# A minibinder against a Streptomyces SMI1/KNR4 family protein

The target was an SMI1/KNR4 family protein from Streptomyces. Its site combined a largely hydrophobic helical stretch with neighbouring strands and loops.

Target sequence: MLVFGVENQGGFFWSLLWSLDGPEADPTVWFREFDEEPIAEQEPLSGFLIQFSLFEASMSADYVALPRRLTAAQAARLTEALHLVPLRPFWPWAPTHFYVAPGLVVHVSSEDGEEFDVWAGASHRSALAPLADLPVDWIRFDG

Starting binder, 63 residues: MTEEERDELIDEIVDEVFDAVDPNGSGAKPKERLKEIWRVVAEAFGLDDILPEIKEFLRKLLN

Modelled complex:
Amino acid sequence: MLVFGVENQGGFFWSLLWSLDGPEADPTVWFREFDEEPIAEQEPLSGFLIQFSLFEASMSADYVALPRRLTAAQAARLTEALHLVPLRPFWPWAPTHFYVAPGLVVHVSSEDGEEFDVWAGASHRSALAPLADLPVDWIRFDG
Amino acid sequence: MTEEERDELIDEIVDEVFDAVDPNGSGAKPKERLKEIWRVVAEAFGLDDILPEIKEFLRKLLN
């Protein structure tokens, strides 16, 4: 679900538009919903591919922590012990940041900067320990 | 680099990311789909020079 300008097998969420940037190094990635104007991702292709890989891996992880929506204070507490991936936000529609710790990839999204959606994917149960004592409403906590 | 060399580097990149959170392979189908996306994109836009930089970034980030 990454490339539209190369494969014409159907509409996808992201594309690389040849005609806008030409064949240049590290081109702009365009986010595109069906029948909508494209929106530029903040990271060029290199940063976007890193972000998309982290997203897919965290969503596929064996062990998951998923809270109900967090307040800004709760999200700040959750990410305090983690390391921010130093990239611009992923996904223009719902800006998303990635955080890591050993065995743990977390993505944090907010449409409005006030309520936050979080998904944590982990390689083993103890990797979720940094999140264990947070005062949040867990839908799922495999730790 | 050759197509085979590029594909191997892409495999290493994607494997490293998935190994960080899914070492038991539960996400094999999403992982293979992601490798396919990488192959299509890297070929179409000639990313050979960028792939080693991405691999090094991920190695430092995840280790």
């Amino acid at each position: 679900m990454l490339v539209f300008g190369v494969e014409n097998q159907g509409g996808f969420f992201w594309s690389l538009l040849w005609s806008l940037d030409g064949p240049e190094a590290d081109p702009t990635v365009w986010f595109r919903e069906f029948d909508e104007e494209p929106i530029a991702e903040q990271e060029p292709l290199s940063g976007f591919l890193i972000q998309f890989s982290l997203f897919e891996a965290s969503m596929s992880a064996d062990y998951v922590a998923l809270p109900r929506r967090l307040t800004a204070a709760q999200a700040a507490r959750l990410t305090e012990a983690l390391h921010l991936v130093p990239l611009r936000p992923f996904w223009p529609w719902a800006p998303t940041h990635f955080y890591v710790a050993p065995g743990l990839v977390v993505h944090v999204s907010s449409e409005d900067g006030e309520e936050f959606d979080v998904w944590a994917g982990a390689s083993h149960r103890s990797a979720l320990a940094p999140l264990a004592d947070l005062p949040v409403d867990w839908i799922r906590f495999d730790g | 680099m050759t197509e085979e060399e590029r594909d191997e580097l892409i495999d290493e990149i994607v494997d490293e990311v998935f190994d960080a959170v899914d070492p038991n392979g539960s996400g094999a189908k999403p992982k293979e789909r992601l490798k396919e996306i990488w192959r299509v994109v890297a070929e179409a836009f000639g990313l050979d020079d960028i792939l080693p930089e991405i691999k090094e970034f991920l190695r430092k980030l995840l280790n």

All structures and binding effects described here were computed, and none was measured.

In the starting model, binder helix 1 lay against target Ser53 to Ala61 and reached the strands, while the loop after it passed target Asp62. Helix 2 covered target Leu45, Leu49 and Phe52, and helix 3 met target Ile50 and Val85 to Leu87. Each mutant was made from, and compared with, the best design so far, called the reference.

## The binder helices along the target's helical stretch

Mutant 1, V21M, was predicted to be detrimental to binding. Binder Val21, in helix 1, had nestled among target Ala57, Ala61, Leu104, Val105, Gly121 and Ala122. With methionine there, the binder could not be placed reliably. A recess that suited a short, branched side chain probably lacked room for a longer one.

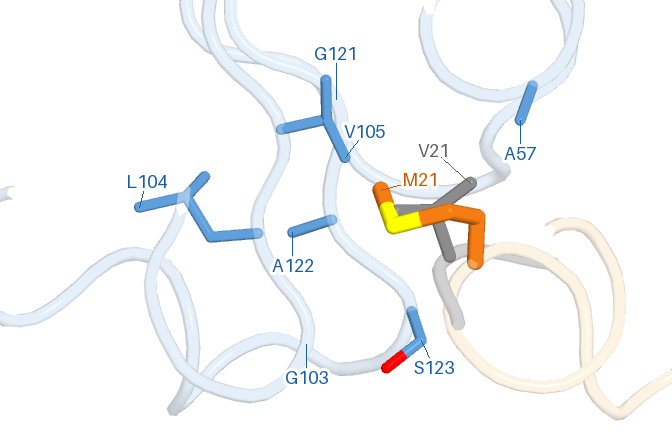
V21M near target Ala57, Leu104, Val105 and Ala122, with the old side chain gray, the new one orange and target residues blue. These views use one predicted model apiece and draw its polar contacts as dashes; the description keeps to bonds found in a majority of the models.

Applied to the reference, F18Y with G27Y (mutant 2) disfavored binding in the model. Binder Phe18 in helix 1 had rested on target Glu56, Ala57 and Ser60, and loop residue Gly27 had only grazed that serine. No dependable arrangement emerged. Either the added hydroxyl or a bulky ring replacing flexible glycine could have been responsible.

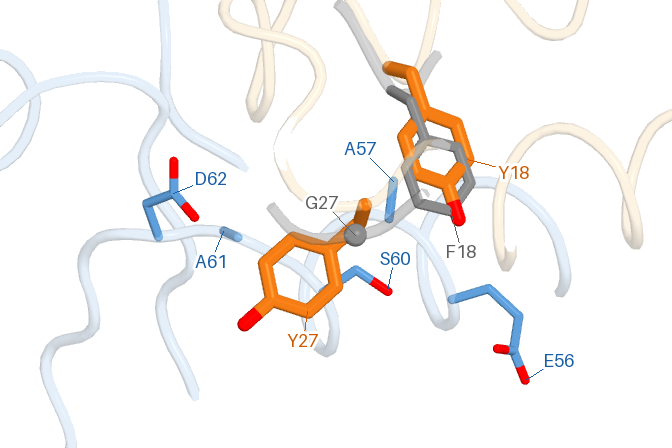
F18Y and G27Y beside target Glu56, Ala57, Ser60 and Asp62.

The computed outcome of L34Y with I37M (mutant 3) was a destabilized complex. In binder helix 2, Leu34 had covered target Phe52 and Ser53, while Ile37 had just reached Phe52. The mutant's position was uncertain, so crowding by tyrosine remained a guess, inseparable from any effect of methionine.

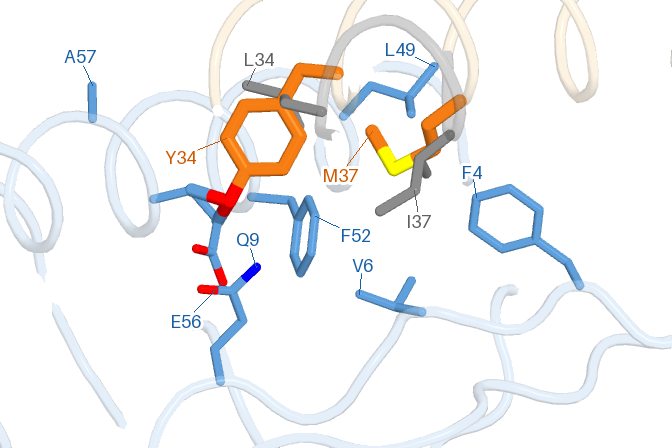
L34Y and I37M with target Phe4, Leu49, Phe52 and Glu56.

Mutant 4, carrying F18D, F57Y and L62Y, was expected to bind far less tightly than the reference, and it had no trustworthy pose. Aspartate replaced the binder ring beside target Glu56, plausibly trading packing for charge repulsion. In helix 3, binder Phe57 had met target Ile50, Pro86 and Leu87, and Leu62 had brushed target Leu54 and Val100. Tyrosine hydroxyls may also have suited these nonpolar surroundings poorly.

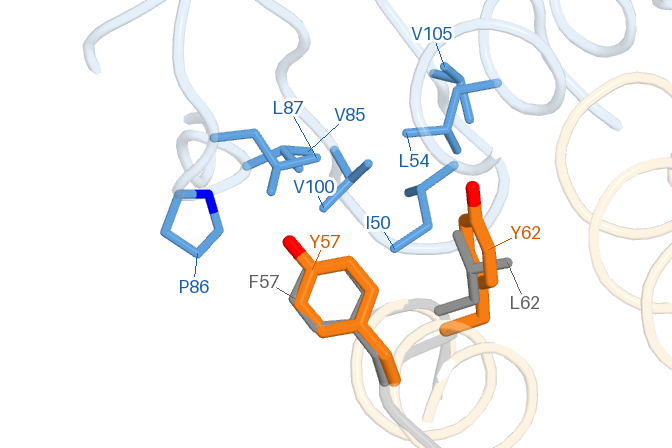
F57Y and L62Y laid onto the earlier design's pose, near target Ile50, Leu54, Pro86, Leu87 and Val100.

For binding to the target, S26N with W38Y (mutant 5) was predicted to be beneficial. In the binder loop, Asn26 preserved serine's hydrogen bond to target Asp62. In helix 2, Tyr38 kept tryptophan's packing against target Leu49 and its hydrogen bond to Ser53, and added a bond to the Leu49 backbone. A hydroxyl can donate and accept at once, which may have suited this spot, although neither swap was tested alone.

Elsewhere, binder Val17 gained contact with target Ala57, binder Ile37 met target Phe4, and binder Val21 formed a backbone-to-backbone hydrogen bond with target Asp62. This mutant became the reference.

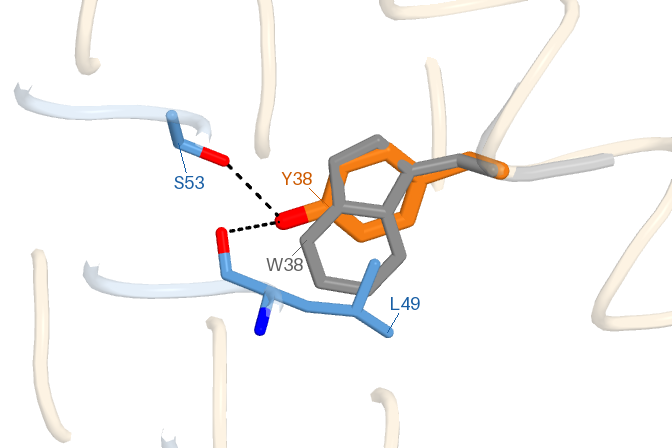
W38Y beside target Leu49 and Ser53.

On the new reference, Y38F with L58F (mutant 6) disfavored modelled binding. Binder Phe38 still touched target Leu49 but lost the hydrogen bonds, and binder Val17 parted from target Ala57. In helix 3, Phe58 spread over target Ile50, Ser53 and Leu54, where leucine had met only Leu54. The wider packing may have failed to repay the missing hydroxyl, or may itself have crowded the interface.

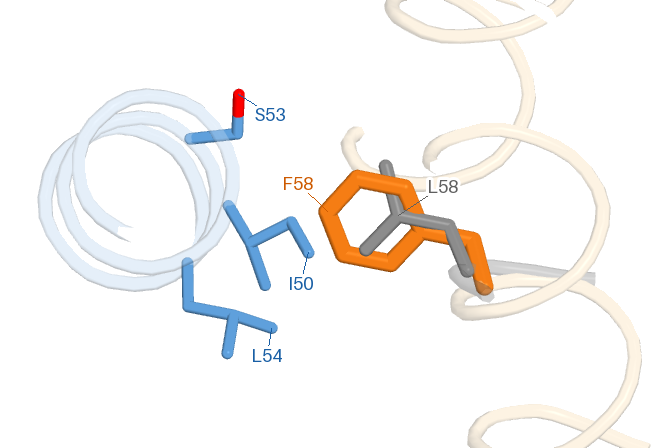
L58F against target Ile50, Ser53 and Leu54.

L34F (mutant 7) greatly destabilized the predicted complex. Binder Leu34 had fitted against target Phe52 and Ser53, whereas the phenylalanine version found no convincing placement. Together with the earlier tyrosine, this suggested that an aromatic ring was too large or too rigid here.

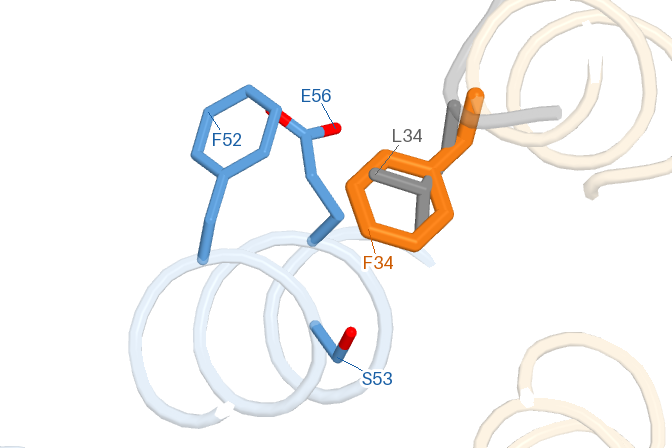
L34F next to target Phe52, Ser53 and Glu56.

Mutant 8, with F18A, F45L and F57K, was computed to bind far more weakly than the reference. It removed a ring from each binder helix: Phe18 from around target Ala57, Phe45 from target Leu16, Trp18 and Pro27, and Phe57 from target Ile50 and Val85 to Leu87. Its own contacts could not be established. Lost packing and a charge facing a nonpolar patch were both plausible causes.

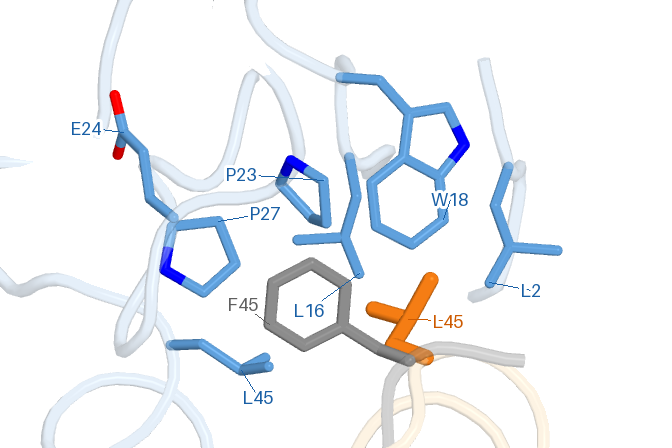
F45L overlaid on the earlier design's pose, near target Leu16, Trp18 and Pro27.

F45I alone (mutant 9) was neutral for predicted binding. At the end of binder helix 2, isoleucine retained target Leu16 and Pro27 but lost Trp18, while binder Arg33 gained a hydrogen bond to target Asn8. The ring therefore seemed dispensable, hinting that the previous loss owed more to the other swaps. The reference kept Phe45.

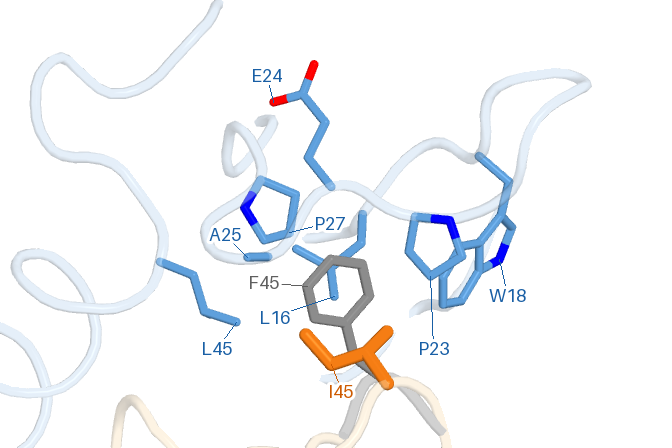
F45I with target Leu16, Trp18 and Pro27.

## The binder loop around target Asp62

Applied to the reference, N24S (mutant 10) favored binding in the model. Binder Asn24 had already hydrogen-bonded to target Asp62. Serine kept such a bond and added another through its backbone, perhaps because the shorter side chain let the loop settle closer to the acidic residue. The swap was carried forward.

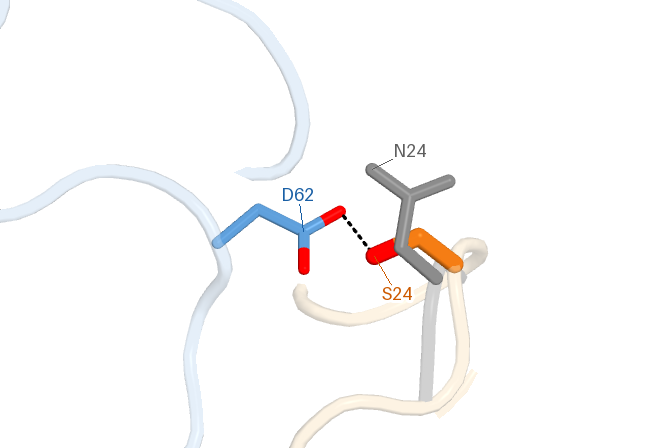
N24S beside target Asp62.

P23H (mutant 11) left the computed stability of the complex about unchanged. Like proline, binder His23 lay against target Ser123, and its backbone also hydrogen-bonded to target Asp62. However, binder Phe18 and Asp22 both lost contact with target Ser60, which may have cancelled the gain. Proline was retained.

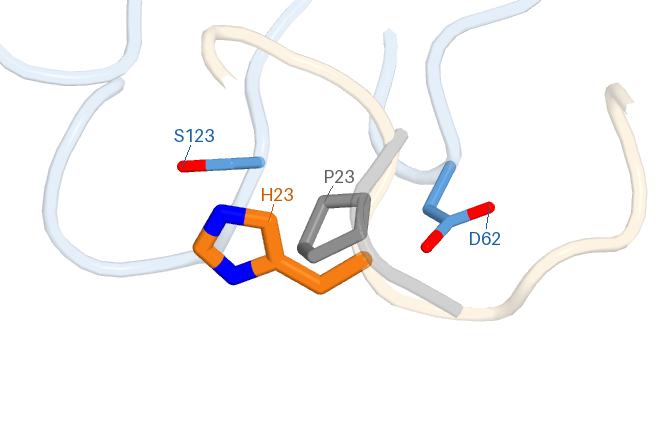
P23H with target Asp62 and Ser123.

Mutant 12, combining V17E, S24I and R33P, was expected to bind much less tightly than the reference, and its placement was unresolved. Binder Val17 had sat against target Ser53, Leu54 and Ala57, a likely costly place to bury a charge. Isoleucine lacked the hydroxyl that binder Ser24 offered target Asp62. Binder Arg33 had bonded to the backbone of target Val6, and proline there also risked distorting helix 2. Any of these could have contributed.

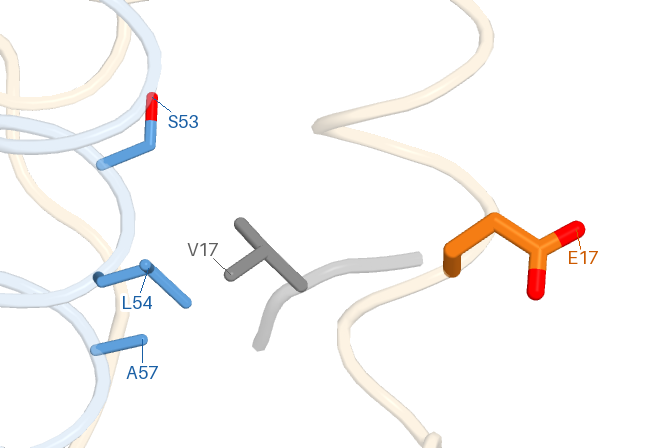
V17E laid onto the earlier design's pose, beside target Ser53, Leu54 and Ala57.

P23S, S24N and L61E together (mutant 13) were predicted to be strongly detrimental. Binder residue 23 left target Ser123 and residue 24 lost its hydrogen bonds, so both merely skimmed target Asp62. Binder Val21 lost its backbone bond to that aspartate and its contact with target Ala122, and binder Asp22 left target Ser60.

In helix 3, Leu61 had covered target Leu54, Val85 and Val100, whereas glutamate bonded to target His83 and touched Pro86. New contacts from binder Pro30 to target Ser60 and binder Leu62 to target Val100 apparently could not offset the looser loop and lost hydrophobic packing.

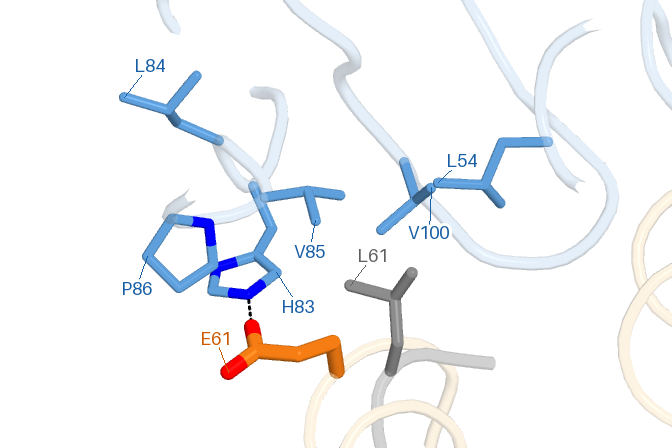
L61E among target Leu54, His83, Val85, Pro86 and Val100.

## The target-facing side of binder helix 2

Introduced into the reference, Y38L with L62V (mutant 14) heavily disfavored modelled binding, leaving no credible bound arrangement. Leucine could not supply the hydrogen bonds from binder Tyr38 to target Leu49 and Ser53. Binder Leu62 had made only glancing contact with target Val100 and Val105, so losing tyrosine seemed the likelier cause, though this was not isolated.

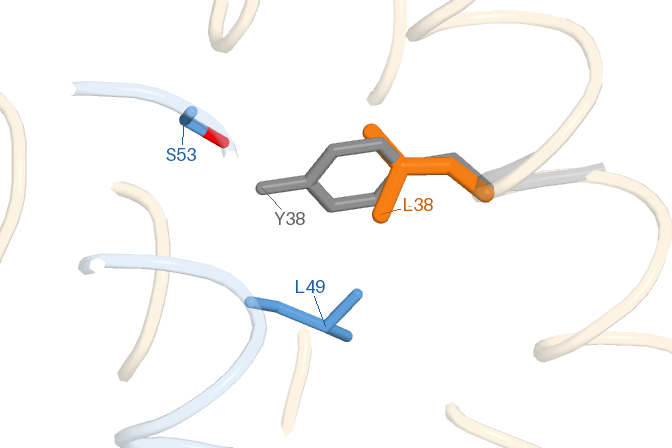
Y38L superimposed on the earlier design's pose, with target Leu49 and Ser53.

The computed outcome of P30V, V41A and A44K (mutant 15) was a greatly stabilized complex. Binder Val30 settled against target Glu56, which proline had scarcely reached. Binder Lys44 lay against target Leu2, probably using its long hydrocarbon stem, where alanine had made little contact. Binder Ala41, however, gave up valine's packing with target Phe4 and Leu45. A smaller middle residue may have let both ends of the helix seat better, but no single swap could be credited. All three entered the reference.

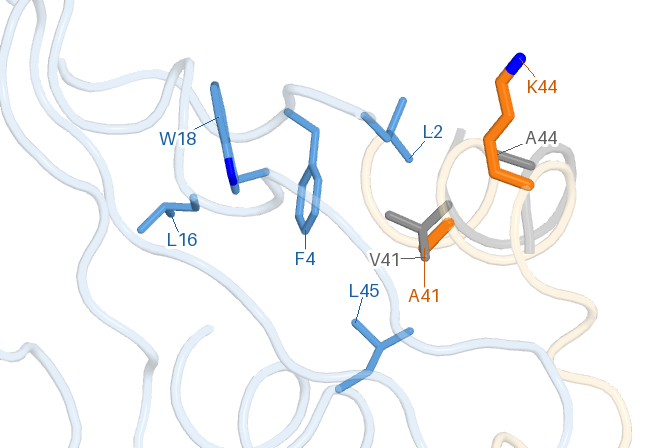
V41A and A44K near target Leu2, Phe4, Trp18 and Leu45.

Mutant 16, with N26D and Y38F, was predicted to bind far less tightly than the reference. Binder Asp26 lost asparagine's hydrogen bond to target Asp62, plausibly through like-charge repulsion, and binder Asp22 left target Ser60. Binder Phe38 again touched target Leu49 without tyrosine's hydrogen bonds. Polar contacts thus vanished at two separate places, and their shares of the loss were unknown.

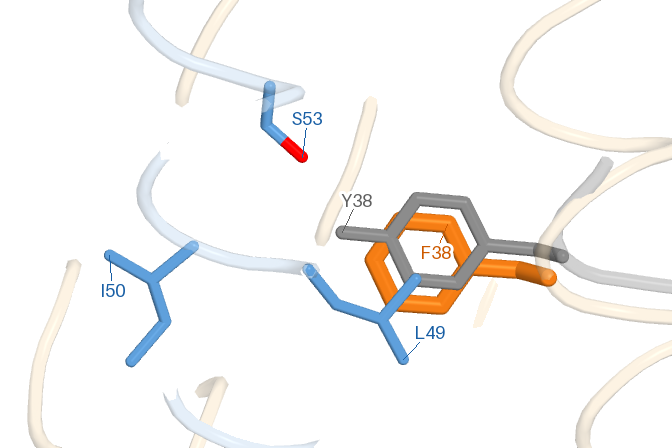
Y38F beside target Leu49, Ile50 and Ser53.

## The whole interface

The best design was mutant 15, which carried N24S, S26N, P30V, W38Y, V41A and A44K. Its predicted binding was far better than that of the start, and its interface was modelled with confidence.

Final binder: MTEEERDELIDEIVDEVFDAVDPSGNGAKVKERLKEIYRVAAEKFGLDDILPEIKEFLRKLLN

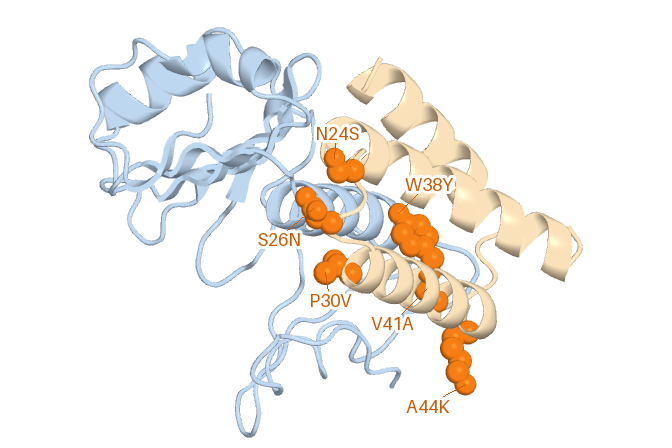
The whole final complex, with the target pale blue, the binder pale orange and side chains that differ from the start as orange spheres.

The predictions favored a closely fitted hydrophobic face, with compact binder Val21 between the target's helix and strands and binder Leu34 against target Phe52. Binder Val17, Phe18, Phe57 and Leu61 extended that face, although the evidence for keeping them nonpolar came only from combined swaps. Binder position 45 tolerated isoleucine, and position 23 histidine.

Among polar contacts, the models preferred binder Tyr38 bonding to target Ser53 and the Leu49 backbone, and small neutral donors, binder Ser24 and Asn26, facing target Asp62. Along helix 2, Val30, Ala41 and Lys44 were favored as a set. The predictions argued against methionine at binder position 21 and aromatic rings at 34. With less certainty about each swap, they also argued against removing the hydroxyl at 38, placing an acid at 26, or putting charges at 17, 18, 57 or 61.